# Substitutions in a nanobody designed against a Streptomyces DUF6197 protein

The target was a DUF6197 family protein from Streptomyces.

Target sequence: MPSTHRVLRRMATVINTHGLHRGEQFAAHGPTDALDICAIAYIVAEDRPAPAVFFNDEVASFELIEASDRAMAAIRAISAALDTEPCDTNGGPDYIEHVSNWAATPPIGATEPPTTSEVIGRILRAADSIARDHTLPPHHHAA

Starting nanobody, numbered sequentially rather than by an antibody scheme: QVQLQESGGGLVQPGGSLRLSCAASGTDVSLTALGWYRQAPGKERELVASIDVKSFPLYAESVEGRFTISRDNVKNTLYLQMNSLKPEDTAMYYCRDWDTDSWGQGTQVTVSS

Computed backbone of the complex, before any changes:
């Protein structure tokens, strides 16, 4: 069972090697083979190749990623490491939109989205934060 | 019906190379998500490498940089090029088609000095 910080570190490796899809939906439709950051979270967390829906059905893709507890743990960890908060959509925070939009869209005052190196750095910061939490003793009852 | 047949396994010294093949019938390898799994004695089966329909590969951390997954659409065959082999790579290797959840029978890889 992969821990969240290991999922995040594997995501960083995948992104460093293959880049990111920053367009609409979760995957490129043209000749590029890049995947959205949240699609990468899913395939790493679930240890499987991208399902066909990532290339042709945005709604089904969102639902598939959201249904993965392991992918969502990684996505929420990245969301928590960002300087902004997720918007509420349909009764709760939209972590997938928060992380995907951050990776794909210029921040206010900029002309370009974050670079691949900046995305990787933020993911690794999120991974370090989760690993630190696991090494710090939470106060808990014995047993 | 989908049929997957692995080949190319064998005995090799550490540091050596092998190329595994998975010949497919009943499916078009260019249109499916495919992968390689391995299972060593006493261990659970694990994903080694996968490739989606746009040829985006995913690798297990233990094989990153040493193994390369690819396919040949003319031969309808999936490949796993394994370089810099280690004794820890010793396992039965299986091909999988994710779209039909089909598996091959496996090919043995043994890395021994």
């Amino acid at each position: 069972m992969p821990s969240t910080h290991r999922v995040l570190r594997r995501m960083a490796t995948v992104i460093n090697t293959h880049g990111l899809h920053r367009g609409e939906q979760f995957a490129a439709h043209g000749p590029t083979d890049a995947l959205d950051i949240c699609a990468i979270a899913y395939i790493v967390a679930e240890d499987r190749p991208a399902p066909a829906v990532f290339f042709n059905d945005e709604v089904a893709s969102f639902e598939l990623i959201e249904a993965s507890d392991r992918a969502m743990a990684a996505i929420r960890a990245i969301s928590a490491a960002l300087d902004t908060e997720p918007c509420d959509t349909n009764g709760g925070p939209d972590y997938i939109e928060h992380v995907s939009n951050w990776a794909a869209t210029p921040p206010i005052g900029a002309t370009e989205p974050p670079t691949t190196s900046e995305v990787i750095g933020r993911i690794l910061r999120a991974a370090d934060s989760i690993a630190r939490d696991h090494t710090l003793p939470p106060h808990h009852h014995a047993a | 019906q989908v049929q997957l047949q692995e080949s190319g396994g064998g005995l090799v010294q550490p540091g050596g190379s092998l190329r595994l093949s998975c010949a497919a019938s009943g499916t078009d390898v260019s249109l499916t998500a495919l992968g390689w799994y391995r299972q060593a004695p006493g261990k659970e089966r694990e994903l080694v490498a996968s490739i989606d329909v746009k040829s985006f590969p995913l690798y297990a951390e233990s094989v990153e940089g040493r193994f390369t997954i690819s396919r040949d659409n003319v031969k309808n065959t999936l490949y796993l090029q394994m370089n810099s082999l280690k004794p820890e790579d010793t396992a039965m290797y299986y091909c999988r088609d994710w779209d039909t959840d089909s598996w091959g029978q496996g090919t043995q890889v043994t890395v021994s000095s």

All structures and changes in binding came from computation, not from experiment.

## Trial 1: F56N

F56N made the nanobody less likely to bind than the starting design, by the model. In CDR2, F56 had rested against target V14, H18, A34, L35 and I43, a largely nonpolar patch. N56 lost all of these partners and met only target D33, while the neighbouring binder residue P57 came away from target H18. A short, polar amide was probably a poor cover for this surface. The starting design remained the running best.

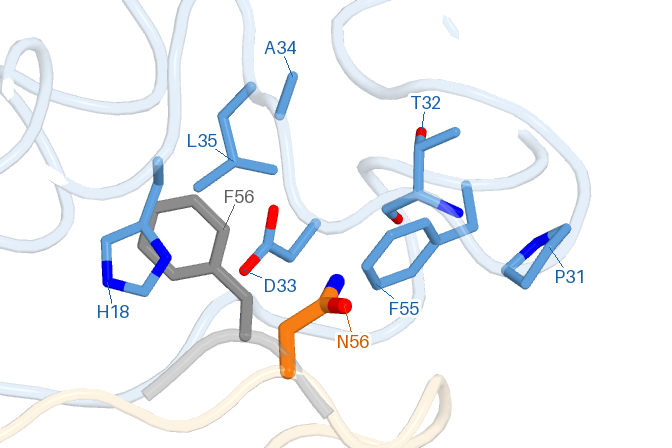
F56N near target H18, D33, A34 and L35, with the old side chain in gray, the new one in orange and target residues in blue. Dashes in these pictures mark polar contacts in a single prediction; the text follows the consensus of the predictions, so the two can differ.

## Trial 2: D52E/W98Y

With D52E/W98Y, the model rated the design far less likely to bind than the running best. Binder D52, in CDR2, had lain against target A50 and F55, and binder W98, in CDR3, against target R48 and P49. The variant could not be placed reliably on the target, so its contacts were unknown. Both substitutions preserved chemical class, but the acid grew longer and the aromatic ring smaller. Either change in shape could have spoiled the fit, and neither was kept.

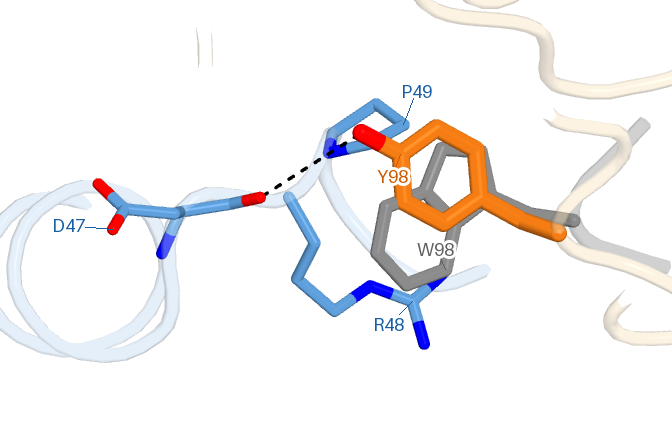
W98Y beside target D47, R48 and P49.

## Trial 3: L34P/I51T

The pair L34P/I51T was predicted to make binding far less likely. Binder L34 in CDR1 and I51 in CDR2 had only grazed target P49, and the variant yielded no dependable complex, so direct contacts did not explain the result. These positions usually face the core of a nanobody. Proline can interrupt a strand and threonine brings polarity to a buried site, so a disturbance of the fold beneath the loops was a plausible cause. Both substitutions were discarded.

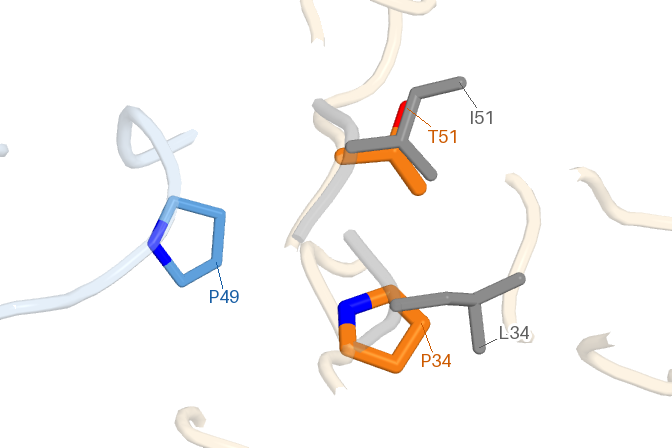
L34P and I51T, shown with target P49.

## Trial 4: L34M/D52Q

By the model, L34M/D52Q was less likely to bind than the running best. In CDR1, the faint contact of L34 with target P49 gave way to no consistent contact for M34. In CDR2, Q52 only brushed target P49 and A50, whereas D52 had sat against A50 and F55.

The losses extended along CDR2: V53 left target F55, K54 lost its hydrogen bond to the backbone of target G30, and P57 left target H18. This pattern suggested a shift of the loop, although it could not be assigned to one substitution. The running best was unchanged.

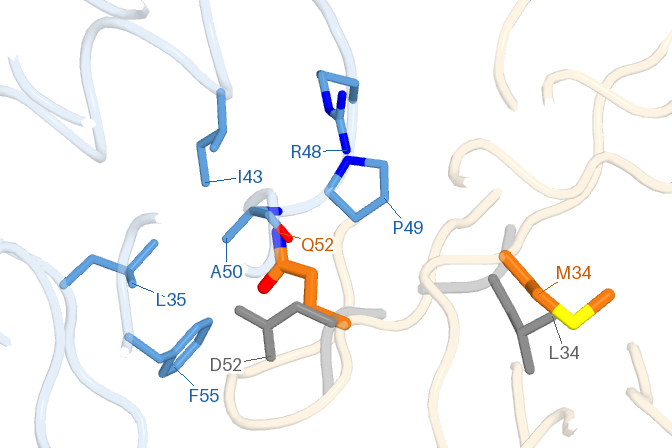
L34M and D52Q, with target residues including P49, A50 and F55.

## Trial 5: S50R/K54R

Introducing S50R/K54R into CDR2 left the design far less likely to bind in the prediction. Binder S50 had touched target P49, and binder K54 had hydrogen-bonded to the backbone of target G30 while lying against D33 and F55. No trustworthy binding orientation emerged for the variant. An arginine at position 50 may have been too bulky for the space beside target P49, and its charge unwelcome near target R48, but a contribution from K54R could not be excluded. The pair was dropped.

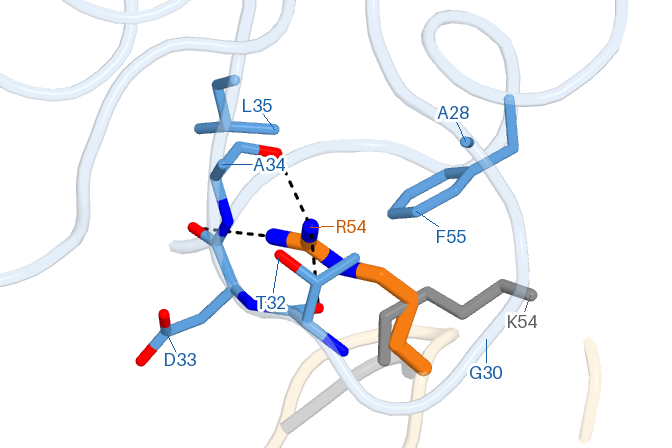
K54R among target residues including G30, T32, D33 and F55.

## Trial 6: W98K

W98K alone made binding far less likely, according to the model. The tryptophan in CDR3 had covered target R48 and P49, and with lysine in its place the position of the nanobody became uncertain. An aromatic face can lie against both an arginine side chain and a proline ring. Lysine offers no such face and would have brought a positive charge close to target R48, and either feature could have accounted for the loss. W98 was retained.

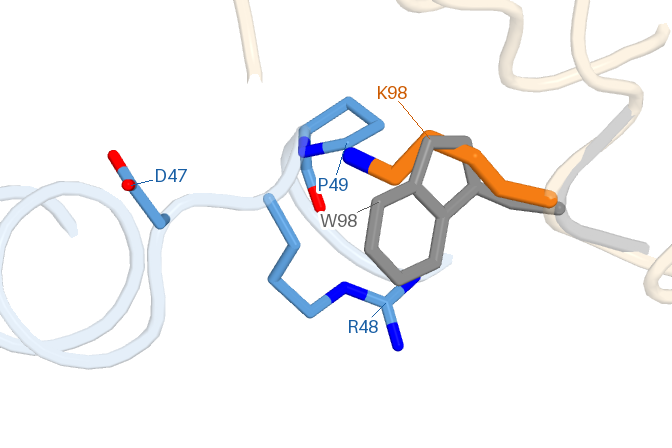
W98K overlaid on the earlier design's pose, next to target D47, R48 and P49.

## Trial 7: K54N/P57D

With K54N/P57D, the model rated the design more likely to bind than the running best. Both positions lay in CDR2. Where K54 had hydrogen-bonded to the backbone of target G30, N54 bonded to the backbone of A28 and T32, and it stayed in contact with target D33 and F55. Binder P57 had simply rested on target H18, whereas D57 formed hydrogen bonds to it through both backbone and side chain.

A short amide can donate and accept hydrogen bonds, which probably suited the exposed backbone of this target loop. Replacing proline also supplied a backbone NH at position 57. The separate contributions were not resolved, and both substitutions were carried forward in the new running best.

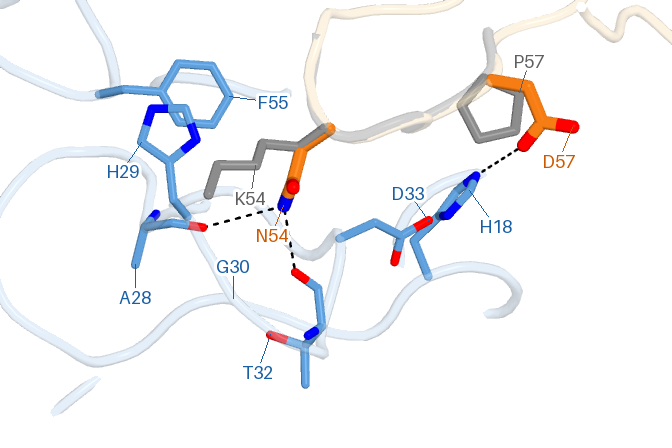
K54N and P57D, with target residues including H18, A28, G30 and T32.

## Trial 8: S50Q/D52L

S50Q/D52L gave a design far less likely to bind than the new running best, by the model. In CDR2, S50 had been in contact with target P49 and D52 with target A50, but the variant had no reliable placement to compare. Both side chains became bulkier, and position 52 also lost its charge. Crowding against this closely approached target loop was one possible explanation. Neither substitution was adopted.

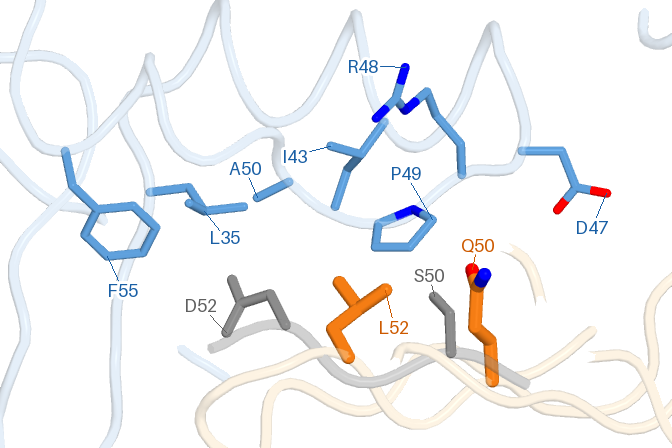
S50Q and D52L near target R48, P49, A50 and F55.

## Trial 9: S50L/W98Q

Binding was predicted to be far less likely after S50L/W98Q. Binder S50 in CDR2 and W98 in CDR3 had both met target P49, with W98 also reaching R48. The new contacts could not be established because the modelled complex was too uncertain. Leucine added bulk at one position while glutamine removed the ring at the other, so the seat for target P49 may have been distorted from either side. The running best stood.

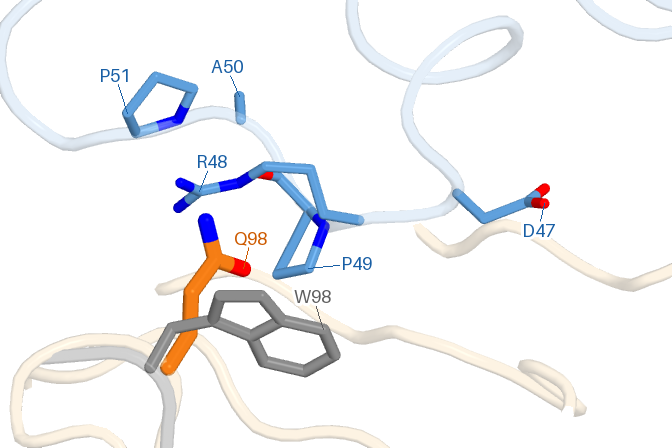
W98Q superimposed on the earlier design's pose, alongside target D47 to P51.

## Trial 10: D52I/W98D

The model judged D52I/W98D far less likely to bind than the running best. Binder D52 had adjoined target A50, and binder W98 had lain over target R48 and P49. No credible arrangement was obtained for the variant. Although an aspartate at position 98 might in principle pair with target R48, there was no evidence that this made up for the missing ring. The branched, nonpolar isoleucine in CDR2 may also have contributed, and the pair was set aside.

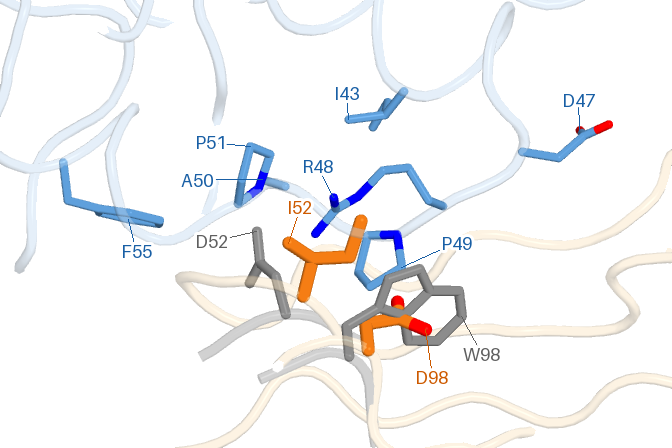
D52I and W98D laid onto the earlier design's pose, with target residues including R48, P49, A50 and F55.

## Trial 11: A33P/W98F

The pair A33P/W98F was predicted to make binding more likely. P33 in CDR1 touched target P49, as alanine had, and F98 in CDR3 kept the contacts of tryptophan with target R48 and P49. Elsewhere, binder D52 regained target F55 and binder L58 gained target V14. Binder D57 lost its side-chain hydrogen bond to target H18, and binder E61 parted from target R10.

These mixed changes did not clearly explain the gain. Proline may have stiffened CDR1 or added nonpolar surface beside target P49, while phenylalanine preserved an aromatic face in a smaller volume. Neither was tested alone, and both entered the running best.

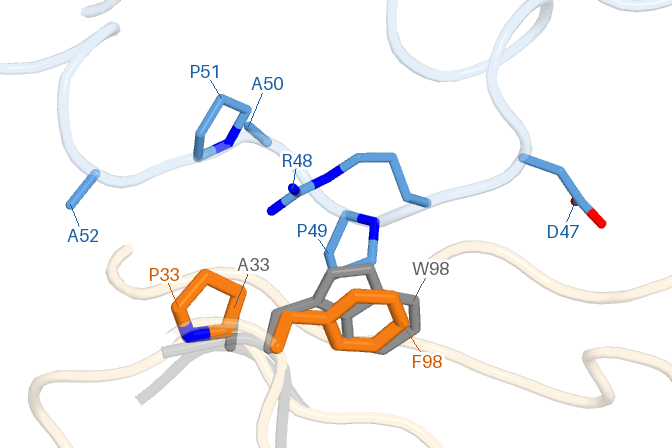
A33P and W98F beside the target segment from D47 to A52.

## Trial 12: N54Y

N54Y left the nanobody less likely to bind than the running best, by the model. In CDR2, N54 had hydrogen-bonded to the backbone of target A28 and T32 and touched target F55. Y54 lay against target G30 and F55 but made neither hydrogen bond. The large ring apparently could not compensate for the polar links to the target backbone, and N54 was kept.

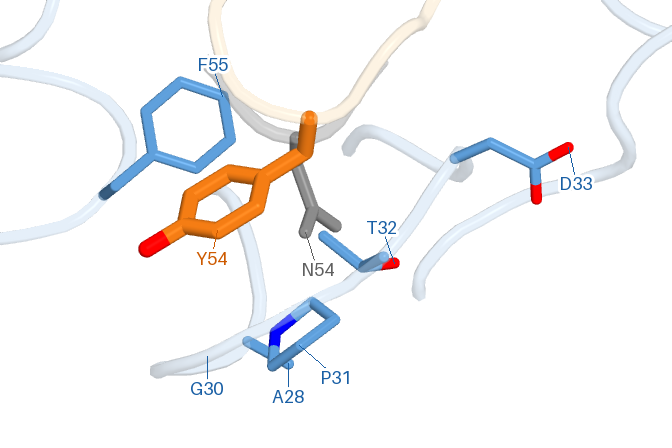
N54Y with target residues including A28, G30, T32 and F55.

## Trial 13: F56M

By the model, F56M was more likely to bind than the running best. Binder F56 had contacted target V14, H18, D33, A34, L35 and I43, of which M56 retained only H18, D33 and L35. Nearby in CDR2, however, N54 gained a hydrogen bond to the backbone of target G30.

The flexible methionine may have allowed the loop to settle more favourably while still covering target L35, which the polar asparagine of trial 1 had not done. Position 56 thus seemed to need nonpolar character more than a ring or the widest possible coverage. F56M was carried forward.

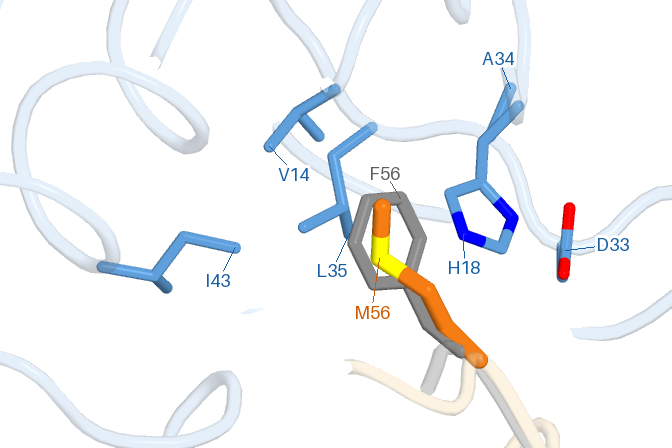
F56M near target V14, H18, D33, A34, L35 and I43.

## Trial 14: I51V/F98V

After I51V/F98V, the design was far less likely to bind in the prediction. V51 in CDR2 only grazed target P49, as isoleucine had, and V98 in CDR3 still met target R48 and P49. Binder Y37 gained a hydrogen bond to the backbone of target D47, and binder D99 gained a salt bridge with target R48 and a hydrogen bond to the backbone of target A52. Binder L58 lost target V14.

The contacts did not account for so large a decline. Valine may have covered target R48 and P49 less fully than a ring, or the shorter residue at position 51 may have loosened the support for CDR2. Both substitutions were rejected.

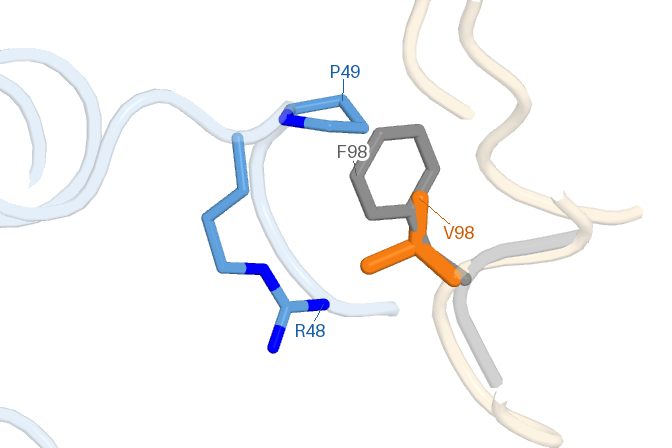
F98V next to target R48 and P49.

## Trial 15: S50V/L58F

The model found S50V/L58F far less likely to bind than the running best. Both CDR2 residues reached more of the target: V50 added R48 to its contact with P49, and F58 added D47 and R48 to V14 and I43. Binder Y37 also formed a hydrogen bond to the backbone of target D47. However, binder D52 separated from target F55, and binder M56 from target L35. Extra bulk on one side of CDR2 may have lifted the other side away. The pair was not retained.

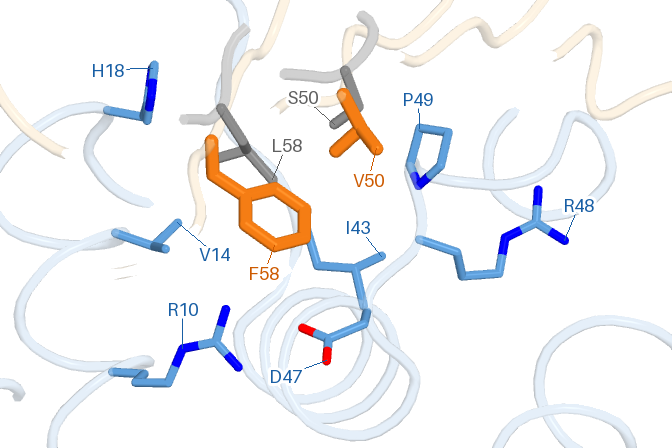
S50V and L58F, with target residues including V14, I43, D47, R48 and P49.

## Trial 16: F98R

F98R made binding far less likely, by the model. The CDR3 phenylalanine had rested on target R48 and P49, and the arginine variant could not be positioned with any certainty. As with lysine in trial 6, the probable causes were the loss of the aromatic ring and a positive charge placed near target R48. F98 stayed in the running best.

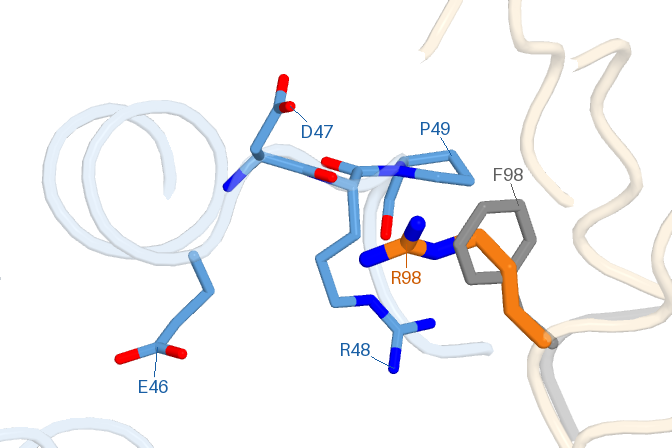
F98R overlaid on the earlier design's pose, beside target E46, D47, R48 and P49.

## The final design and what the predictions favored

The best design overall was that of trial 13, which carried A33P/K54N/F56M/P57D/W98F. By the model, it was far more likely to bind than the starting design, and its interface was predicted with confidence.

Final sequence: QVQLQESGGGLVQPGGSLRLSCAASGTDVSLTPLGWYRQAPGKERELVASIDVNSMDLYAESVEGRFTISRDNVKNTLYLQMNSLKPEDTAMYYCRDFDTDSWGQGTQVTVSS

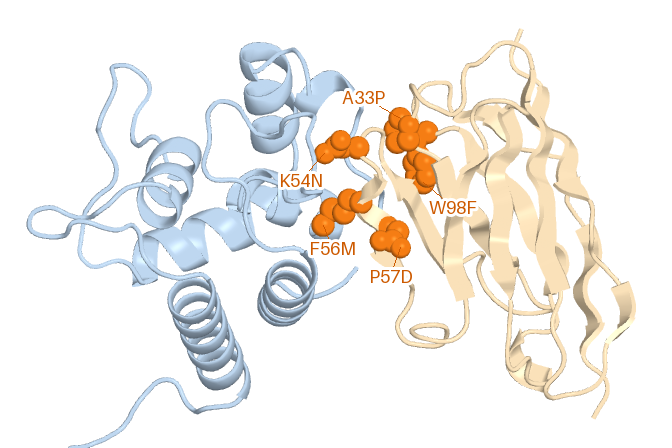
The whole final complex, with the target in pale blue, the binder in pale orange and the side chains that differ from the start as orange spheres.

Around target R48 and P49, the predictions favored an aromatic residue at binder position 98 and compact neighbours, best realised as F98 with P33 and S50. Lysine or arginine at position 98 was sufficient for a large predicted loss. Tyrosine, glutamine, aspartate and valine also fared poorly there, though only in pairs. Every variant that replaced binder S50, or binder D52 beside target A50 and F55, was disfavored, again always with a second substitution.

Along the rest of CDR2, the predictions favored a short amide at position 54 to bond with the backbone of target A28, G30 and T32, and a flexible, nonpolar methionine at position 56 against target H18, D33 and L35. Binder D57, introduced together with N54, bonded through its backbone to target H18, although its charge lay close to that of target D33. Binder V53 on target F55, L58 on target V14 and I43, framework L47 on target D47, and a backbone hydrogen bond from Y59 to target R10 completed the modelled interface.

The predictions argued most directly against positive charge at binder position 98, a bulky ring at 54 and a short polar residue at 56. More tentatively, they argued against added bulk at 50, 52 or 58 and against disturbing the probably inward-facing L34 and I51.